# Design review: a nanobody against a probable 2-phosphosulfolactate phosphatase

The starting design was a 123-residue nanobody (VHH) with no well-defined placement on its target, a probable 2-phosphosulfolactate phosphatase from Bacilli. Nothing was measured in a laboratory: every structure and outcome here was computed.

Target sequence, possibly a single domain: MTKIHLLMKKEEMNQQKLSGNKTVVVFDILLATSTITATLEFGAKEVIPVLNGKEAVEISEGIKNNEAILIGEYNGATLDGFHSPNPLALRSVVNKKTIILSTTNGTIALKNAQAAKKVYAASILNSKSVVNHIRQTYDDETIILVCAGSFGHFNIEDFYGAGYFIDCLLSESIQLEMTDSSLAALHFYRSFKEKEIEILAESRVGKMMVNYGFEAELHFVSQKSIFNVVPMMENGKRIVDVKLSEKTAF

Starting nanobody: QVKLEESGGGSVQAGGSLRLSCAASGHISKFGIFGWFRQVPGKEREGVARILTIVDLGWYADSVRDRFTISQDNAKNTVYLQMNSLKLEDTAIYYCTLIQYYFTRRVTREEVWGQGTQVTVSS

A model of the two together, with the target as the first chain:
């Protein structure tokens, strides 16, 4: 029996409880963990999540200019001198680059989880691949799903993505001991199975994306398990694709 | 009204190749997903390949990985399924699909299916 917990927002995280045999999976569907997933799929070397633009600049000073890209936003606005965290626009510029990523919620959730034994970034794009990696490397751990949320508030898209992730775990015949929040996420996903775009577009953040003309990005990040990358935090500092040497079918 | 017109089906020996085409006519949204589904009689249909047209990005079912390739010609509103190294279990009716999205006050979805084209793989 695999214990699975779901945190409705990153502010529910108790860092002292992350010690031990814990695997954390962070969801920021619109858009931090989807951007991490996409950029690794598009050939980025690694992603360094940071707390803010100042930290991003400081880390970049230790890296050759042509080997790193600063990507970041605060409250939806691109940071001055940074690339926008737009997964489609980044496709042409991330190959073989170190990405230094600063976002409002998702990179904070990832940094706050770094005490855990394993930390994954997951999205609708790659949930099957992450689940398969967890199954193949399972060592009696407790799984903690973390919805990043937005400024201390629940986000429906992160909850939907976590529900899809749980459905993928069950499809791999993993026996789960679920909390009420985990069970609620699963039922929410299953009630809106095949309605990914509609659910994301109805969310507060999804409505903002449509209002600002980012329908293509919303459409893209709603695609279920089209990528095989497994973004996992290495040494508490950087996220790499741990399946780089393996290719699996879509 | 959007219509899908499939072609390229037929019979082939195992190990052979076929290329399916699906031409769309009518109003085509830039937010669309073309797909190929297949159905063996008596079984549920299954997804084979899909392409997100605006970014030219395709993905595939595990059973056809490395053997099938989906591609598009946006100027002709046409998608293709190149099927190589065909196996007996690939025998099915293959359907082209188009799912389009319109982003207005609410997301509006249109789903269109072709009539299907038979693919038969023999030993």
């Amino acid at each position: 029996m695999t214990k699975i917990h779901l945190l409705m927002k990153k502010e529910e995280m108790n860092q002292q409880k992350l010690s031990g045999n814990k695997t954390v999976v962070v969801f920021d569907i619109l858009l931090a963990t989807s951007t991490i997933t996409a950029t690794l799929e598009f050939g980025a070397k690694e992603v360094i999540p940071v707390l803010n633009g100042k930290e991003a600049v400081e880390i970049s000073e230790g890296i050759k200019n042509n080997e790193a890209i600063l990507i970041g936003e605060y409250n939806g606005a691109t940071l001055d001198g940074f690339h926008s965290p737009n997964p489609l626009a980044l496709r042409s510029v991330v190959n073989k680059k170190t990405i230094i990523l600063s976002t409002t919620n998702g990179t904070i959730a990832l940094k706050n989880a770094q005490a855990a034994k394993k930390v994954y970034a997951a999205s609708i794009l790659n949930s099957k691949s992450v689940v398969n990696h967890i199954r193949q490397t399972y060592d009696d751990e407790t799984i903690i799903l973390v919805c990043a949320g937005s400024f201390g508030h629940f986000n429906i898209e992160d909850f939907y993505g976590a529900g899809y992730f749980i459905d993928c775990l069950l499809s791999e015949s993993i026996q789960l001991e679920m909390t009420d929040s985990s069970l609620a996420a699963l039922h929410f996903y299953r009630s809106f199975k095949e309605k990914e775009i509609e659910i994301l577009a109805e969310s507060r953040v999804g409505k903002m994306m449509v209002n600002y003309g980012f329908e293509a990005e919303l459409h893209f990040v709603s695609q279920k398990s089209i990528f095989n990358v497994v973004p996992m935090m290495e040494n508490g500092k950087r996220i790499v694709d741990v399946k780089l040497s393996e290719k699996t079918a879509f | 009204q959007v219509k899908l017109e499939e072609s390229g089906g037929g019979s082939v020996q195992a190990g052979g190749s076929l290329r399916l085409s699906c031409a769309a006519s009518g109003h085509i949204s830039k937010f669309g997903i073309f797909g190929w589904f297949r159905q063996v009689p008596g079984k549920e249909r299954e997804g084979v390949a899909r392409i997100l047209t605006i970014v030219d990005l395709g993905w595939y079912a595990d059973s056809v990985r490395d053997r099938f390739t989906i591609s598009q010609d946006n100027a002709k509103n046409t998608v293709y399924l190149q099927m190589n190294s065909l196996k007996l279990e690939d025998t099915a009716i293959y359907y082209c699909t188009l799912i389009q999205y319109y982003f207005t006050r609410r997301v509006t979805r249109e789903e269109v299916w072709g009539q299907g084209t038979q693919v038969t793989v023999s030993s």

Residues are numbered sequentially along each chain, not by an antibody scheme. Each step mutated the baseline, meaning the best design up to that point.

## CDR1 and CDR2

Step 1 made I33V in CDR1, where Ile33 had no contacts that could be assigned. The mutation was predicted to benefit binding, and it became the baseline. The nanobody now had a defined position, with Val33 just grazing the target's His219 and Gln223. Such faint contacts hardly explain the gain, though removing a methyl group may have let the loop settle.

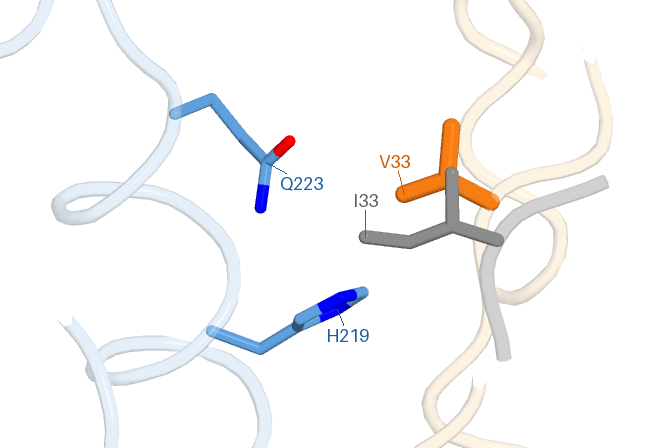
I33V near the target's His219 and Gln223, with the old side chain in gray, the new one in orange and target residues in blue. The close-ups each come from a single predicted structure, whose polar contacts are dashed; the description keeps to bonds found in a majority of the models.

Step 2 combined L52I/I54T/F103D. In CDR2, Leu52 had rested on the target's His219 and Phe220, and Ile54 had brushed Ala216. In CDR3, Phe103 had packed against the target's Ile197, Val210 and Glu215. The variant was predicted to hold on far more loosely than the baseline and was dropped. It had no reliable placement. An aspartate facing two hydrophobic residues and a glutamate was a plausible cause, but the three mutations could not be separated.

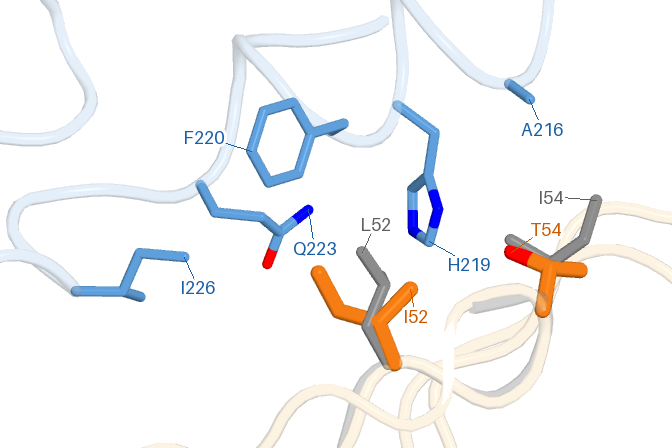
L52I/I54T laid onto the earlier pose, with the target's Ala216, His219, Phe220, Gln223 and Ile226.

Step 3 tried L52R alone, replacing the leucine that lay against the target's His219 and Phe220. This variant was modelled as much the weaker binder and was discarded. It too could not be placed with confidence. A long, charged side chain probably suited these rings poorly compared with a compact hydrophobic one.

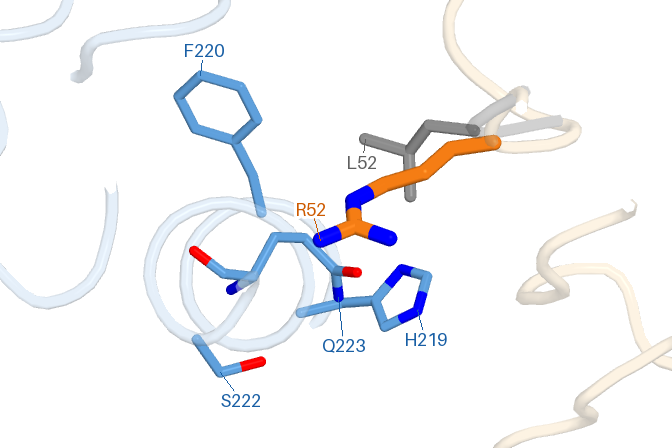
L52R laid onto the earlier pose, with the target's His219, Phe220, Ser222 and Gln223.

## The surface around the target's His219

Step 4 made Y101V in CDR3, where Tyr101 had packed on the target's Ile197 and His219. The mutation greatly strengthened the predicted association and was carried forward. Val101 kept the Ile197 contact, while the binder's Phe31 took up packing on His219. The binder's Val107 also reached Ile197, and its Arg109 formed a hydrogen bond to the backbone of the target's Glu194. The binder's Trp59 lost its packing on Gln223. The tyrosine had probably been too bulky, keeping neighboring residues from seating.

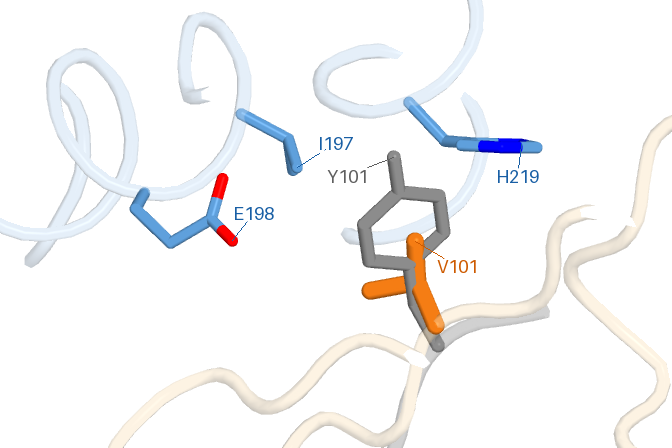
Y101V beside the target's Ile197, Glu198 and His219.

Step 5 tested L52I by itself, with Leu52 now resting on the target's Phe220. Predicted affinity stayed about at baseline, and the mutation was not kept. Ile52 packed on the target's Gln223 instead, apparently trading one contact for another of similar value. This suggested that L52I had not been the main problem in step 2, although the baseline had since changed.

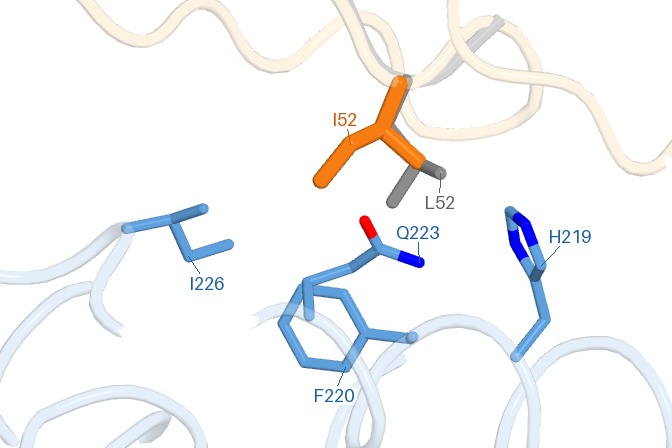
L52I among the target's His219, Phe220, Gln223 and Ile226.

Step 6 made F31S in CDR1, where Phe31 had covered the target's Glu215, Ala216 and His219. The model rated it detrimental to binding, so phenylalanine stayed. Ser31 still touched Glu215 and made a backbone hydrogen bond to His219. Elsewhere, the binder's Val33 gained packing on His219, Leu52 moved from Phe220 to Leu88, and Asp56 made a backbone hydrogen bond to Arg91. The binder's Leu57 lost Phe227, and Val107 lost Ile197. The new contacts seemingly could not make up for the broad surface of the ring and the packing lost with it.

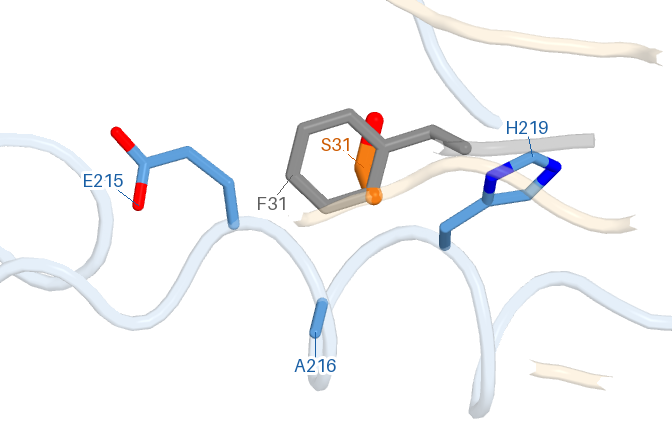
F31S beside the target's Glu215, Ala216 and His219.

## The flanks near the target's Arg91 and Glu198

Step 7 made D56N in CDR2, where Asp56 had only skimmed the target's Arg91. The nanobody was expected to hold on far more loosely afterward, and the mutation was rejected. Asn56 skimmed Arg91 too, but the pose shifted. Three packing contacts from binder to target disappeared: Phe31 on His219, Leu52 on Phe220 and Leu57 on Phe227. The side chains are nearly the same size, so the negative charge may have helped orient the loop toward Arg91. The local contact alone did not explain so large an effect.

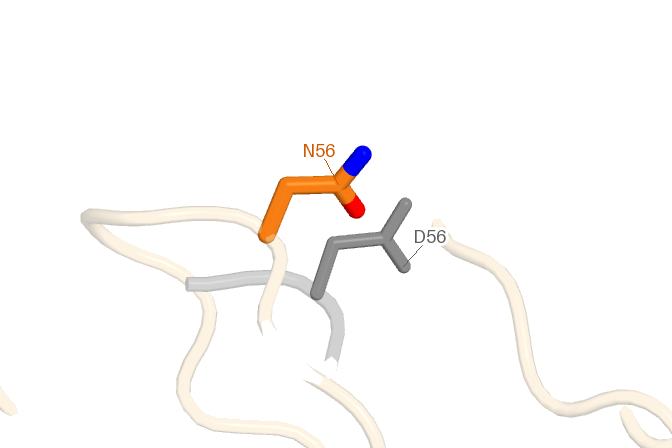
D56N, with no target residue close enough to be drawn.

Step 8 made V107F in CDR3, where Val107 had nestled against the target's Ile197, Glu198 and Ala201. The variant was computed to be a far weaker binder and was set aside. Phe107 touched Ile197 and Glu198 but no longer Ala201. The binder's Arg109 lost both its hydrogen bond to the Glu194 backbone and its salt bridge with Glu198. The ring was probably too large for this spot and pushed the neighboring arginine out of reach.

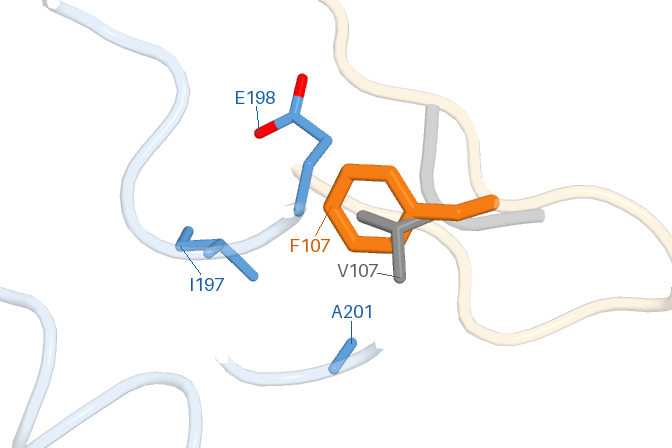
V107F against the target's Ile197, Glu198 and Ala201.

## CDR2 and the target's aromatic residues

Step 9 combined L52I/I54L/L57I. Leu52 had packed on the target's Phe220, Ile54 had lightly touched Ala216, and Leu57 had lain on Phe220 and Phe227. Together the mutations strengthened the predicted association, and all three entered the baseline. Ile52 moved to Gln223, Leu54 packed on Ala216, and Ile57 added Phe42 and Arg91 while keeping Phe220 and Phe227. The binder's Arg50 also gained a hydrogen bond to the backbone of the target's Lys224. These swaps changed shape without changing size or polarity, so a closer fit was the likely reason. L52I alone had been neutral, which pointed to the other mutations or the combination, but neither I54L nor L57I was isolated.

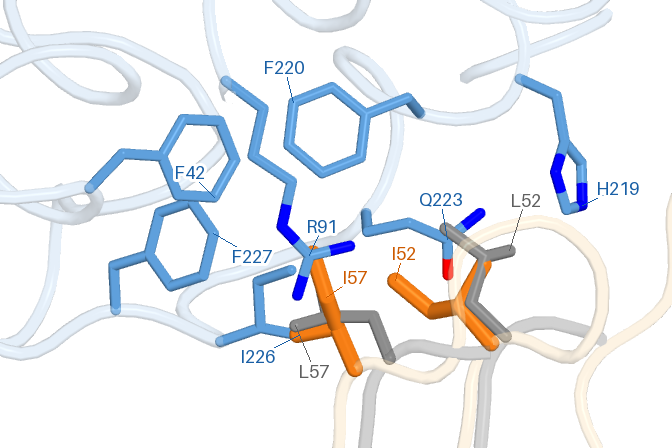
L57I and L52I with the target's Phe42, Arg91, His219, Phe220, Gln223, Ile226 and Phe227.

## The loops around the target's Ile197 and His219

Step 10 combined G32D/L54P/V101L. Gly32 had been at the edge of contact with the target's His219, Leu54 had packed on Ala216, and Val101 now touched both Ile197 and His219. The combination sharply lowered predicted affinity and was not kept. No dependable pose remained. Replacing a glycine and introducing a proline could each have distorted a loop, and leucine might have crowded position 101, but none could be singled out.

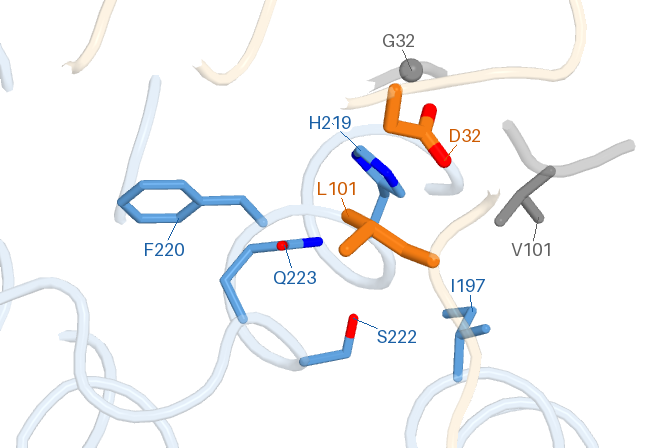
V101L and G32D laid onto the earlier pose, with the target's Ile197, His219, Phe220, Ser222 and Gln223.

Step 11 made G32K alone, at the glycine that grazed the target's His219. It was predicted to be detrimental to binding, so Gly32 remained. Lys32 also only grazed His219, and the contacts left the loss unexplained. CDR1 may have depended on glycine's backbone freedom, which would also fit step 10.

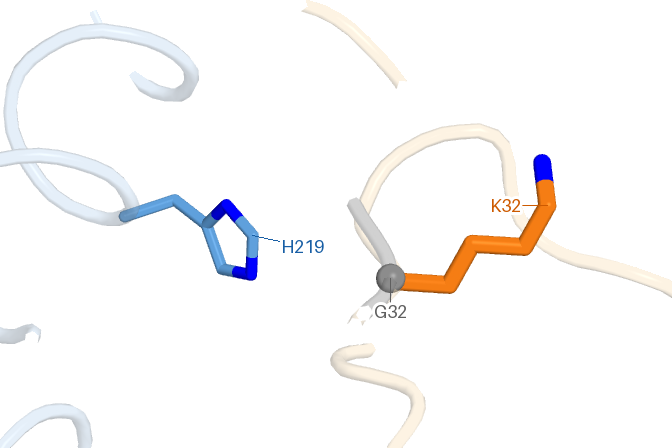
G32K near the target's His219.

Step 12 combined F31L/R50D/V101F. Phe31 had packed on the target's Glu215, Ala216 and His219, Arg50 had bonded to the Lys224 backbone, and Val101 had touched Ile197 and His219. The modelled hold was far looser than the baseline's, and the variant was dropped. Its placement was uncertain. It had lost the ring at position 31, reversed the charge at 50 and returned a bulky ring to 101, any of which might have contributed.

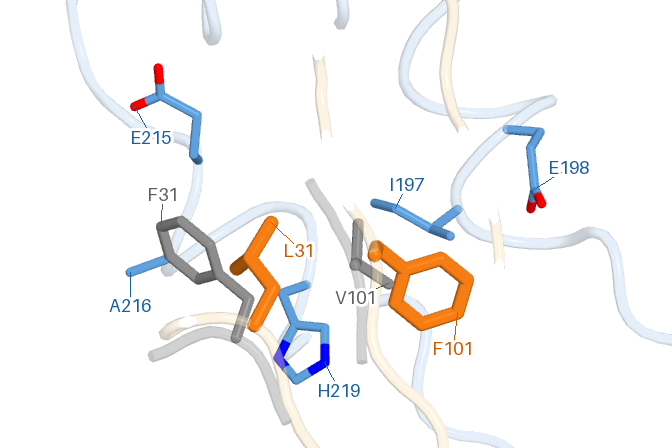
F31L and V101F laid onto the earlier pose, with the target's Ile197, Glu198, Glu215, Ala216 and His219.

Step 13 made V101I, enlarging the side chain that touched the target's Ile197 and His219. The variant was predicted to bind about as well as the baseline, which kept its valine. Ile101 packed on the same residues. The site appeared to accept an extra methyl group on a beta-branched side chain without gaining from it.

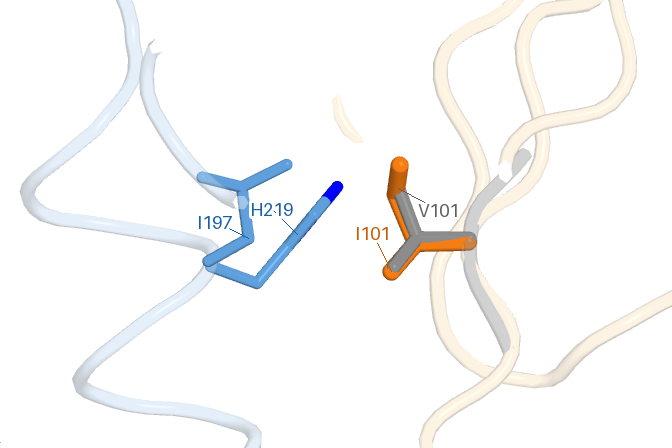
V101I beside the target's Ile197 and His219.

Step 14 combined F31I/V101R/F103L. Phe31 had covered the target's Glu215, Ala216 and His219, and Val101 had met Ile197 and His219. Phe103 had packed on Ile197, Val210, Glu215 and Leu218. The mutations greatly weakened the predicted association and were rejected. The model found no convincing placement. Losing two rings while putting a charge beside Ile197 probably disrupted the packing, though the individual costs were unknown.

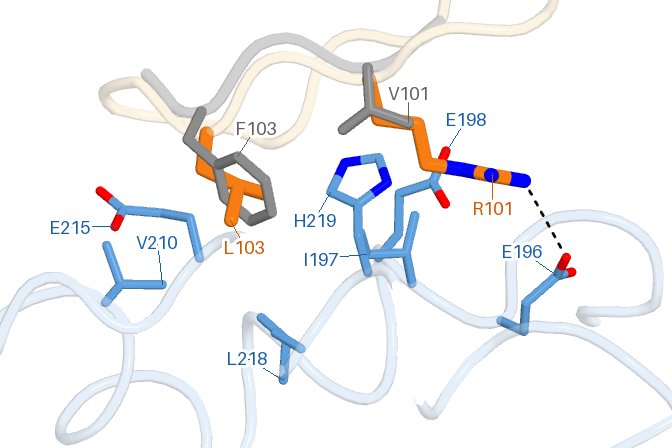
F103L and V101R with the target's Glu196, Ile197, Glu198, Val210, Glu215, Leu218 and His219.

## The resulting interface

The best design came from step 9 and carried I33V/L52I/I54L/L57I/Y101V. It had a confidently modelled interface and was predicted to bind far better than the start.

Final nanobody: QVKLEESGGGSVQAGGSLRLSCAASGHISKFGVFGWFRQVPGKEREGVARIITLVDIGWYADSVRDRFTISQDNAKNTVYLQMNSLKLEDTAIYYCTLIQVYFTRRVTREEVWGQGTQVTVSS

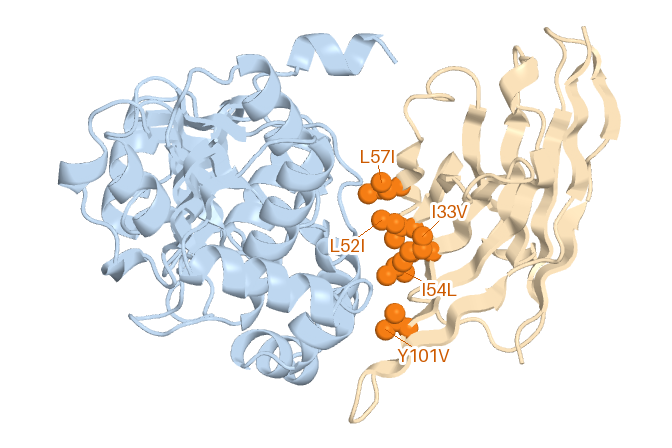
The whole final complex, with the target in pale blue, the binder in pale orange and side chains that differ from the start as orange spheres.

The predictions favored hydrophobic side chains of the right size against the target's helices. Binder position 31 did best with phenylalanine over Glu215, Ala216 and His219. Phe103 covered Ile197, Val210, Glu215 and Leu218, although it was never mutated alone. Near Ile197, compact residues were preferred: valine or isoleucine at 101 and valine at 107.

In CDR2, the favored arrangement was aliphatic. It had leucine or isoleucine at 52, Leu54 on the target's Ala216, Val55 on Leu88, and Ile57 against Phe42, Arg91, Phe220 and Phe227. Beside these, the binder's Trp59 rested on Ile226.

Polar contacts completed the modelled interface. The binder's Arg109 bonded to the Glu194 backbone and formed salt bridges with Glu196 and Glu198. Its Arg50 bonded to the Lys224 backbone, and Val55 made a backbone hydrogen bond to Arg91.

The predictions also favored Gly32, Val33 and Asp56, despite how little they touched the target. They argued against aromatic bulk at 101 or 107, arginine at 52, serine at 31, lysine at 32 and the loss of the negative charge at 56.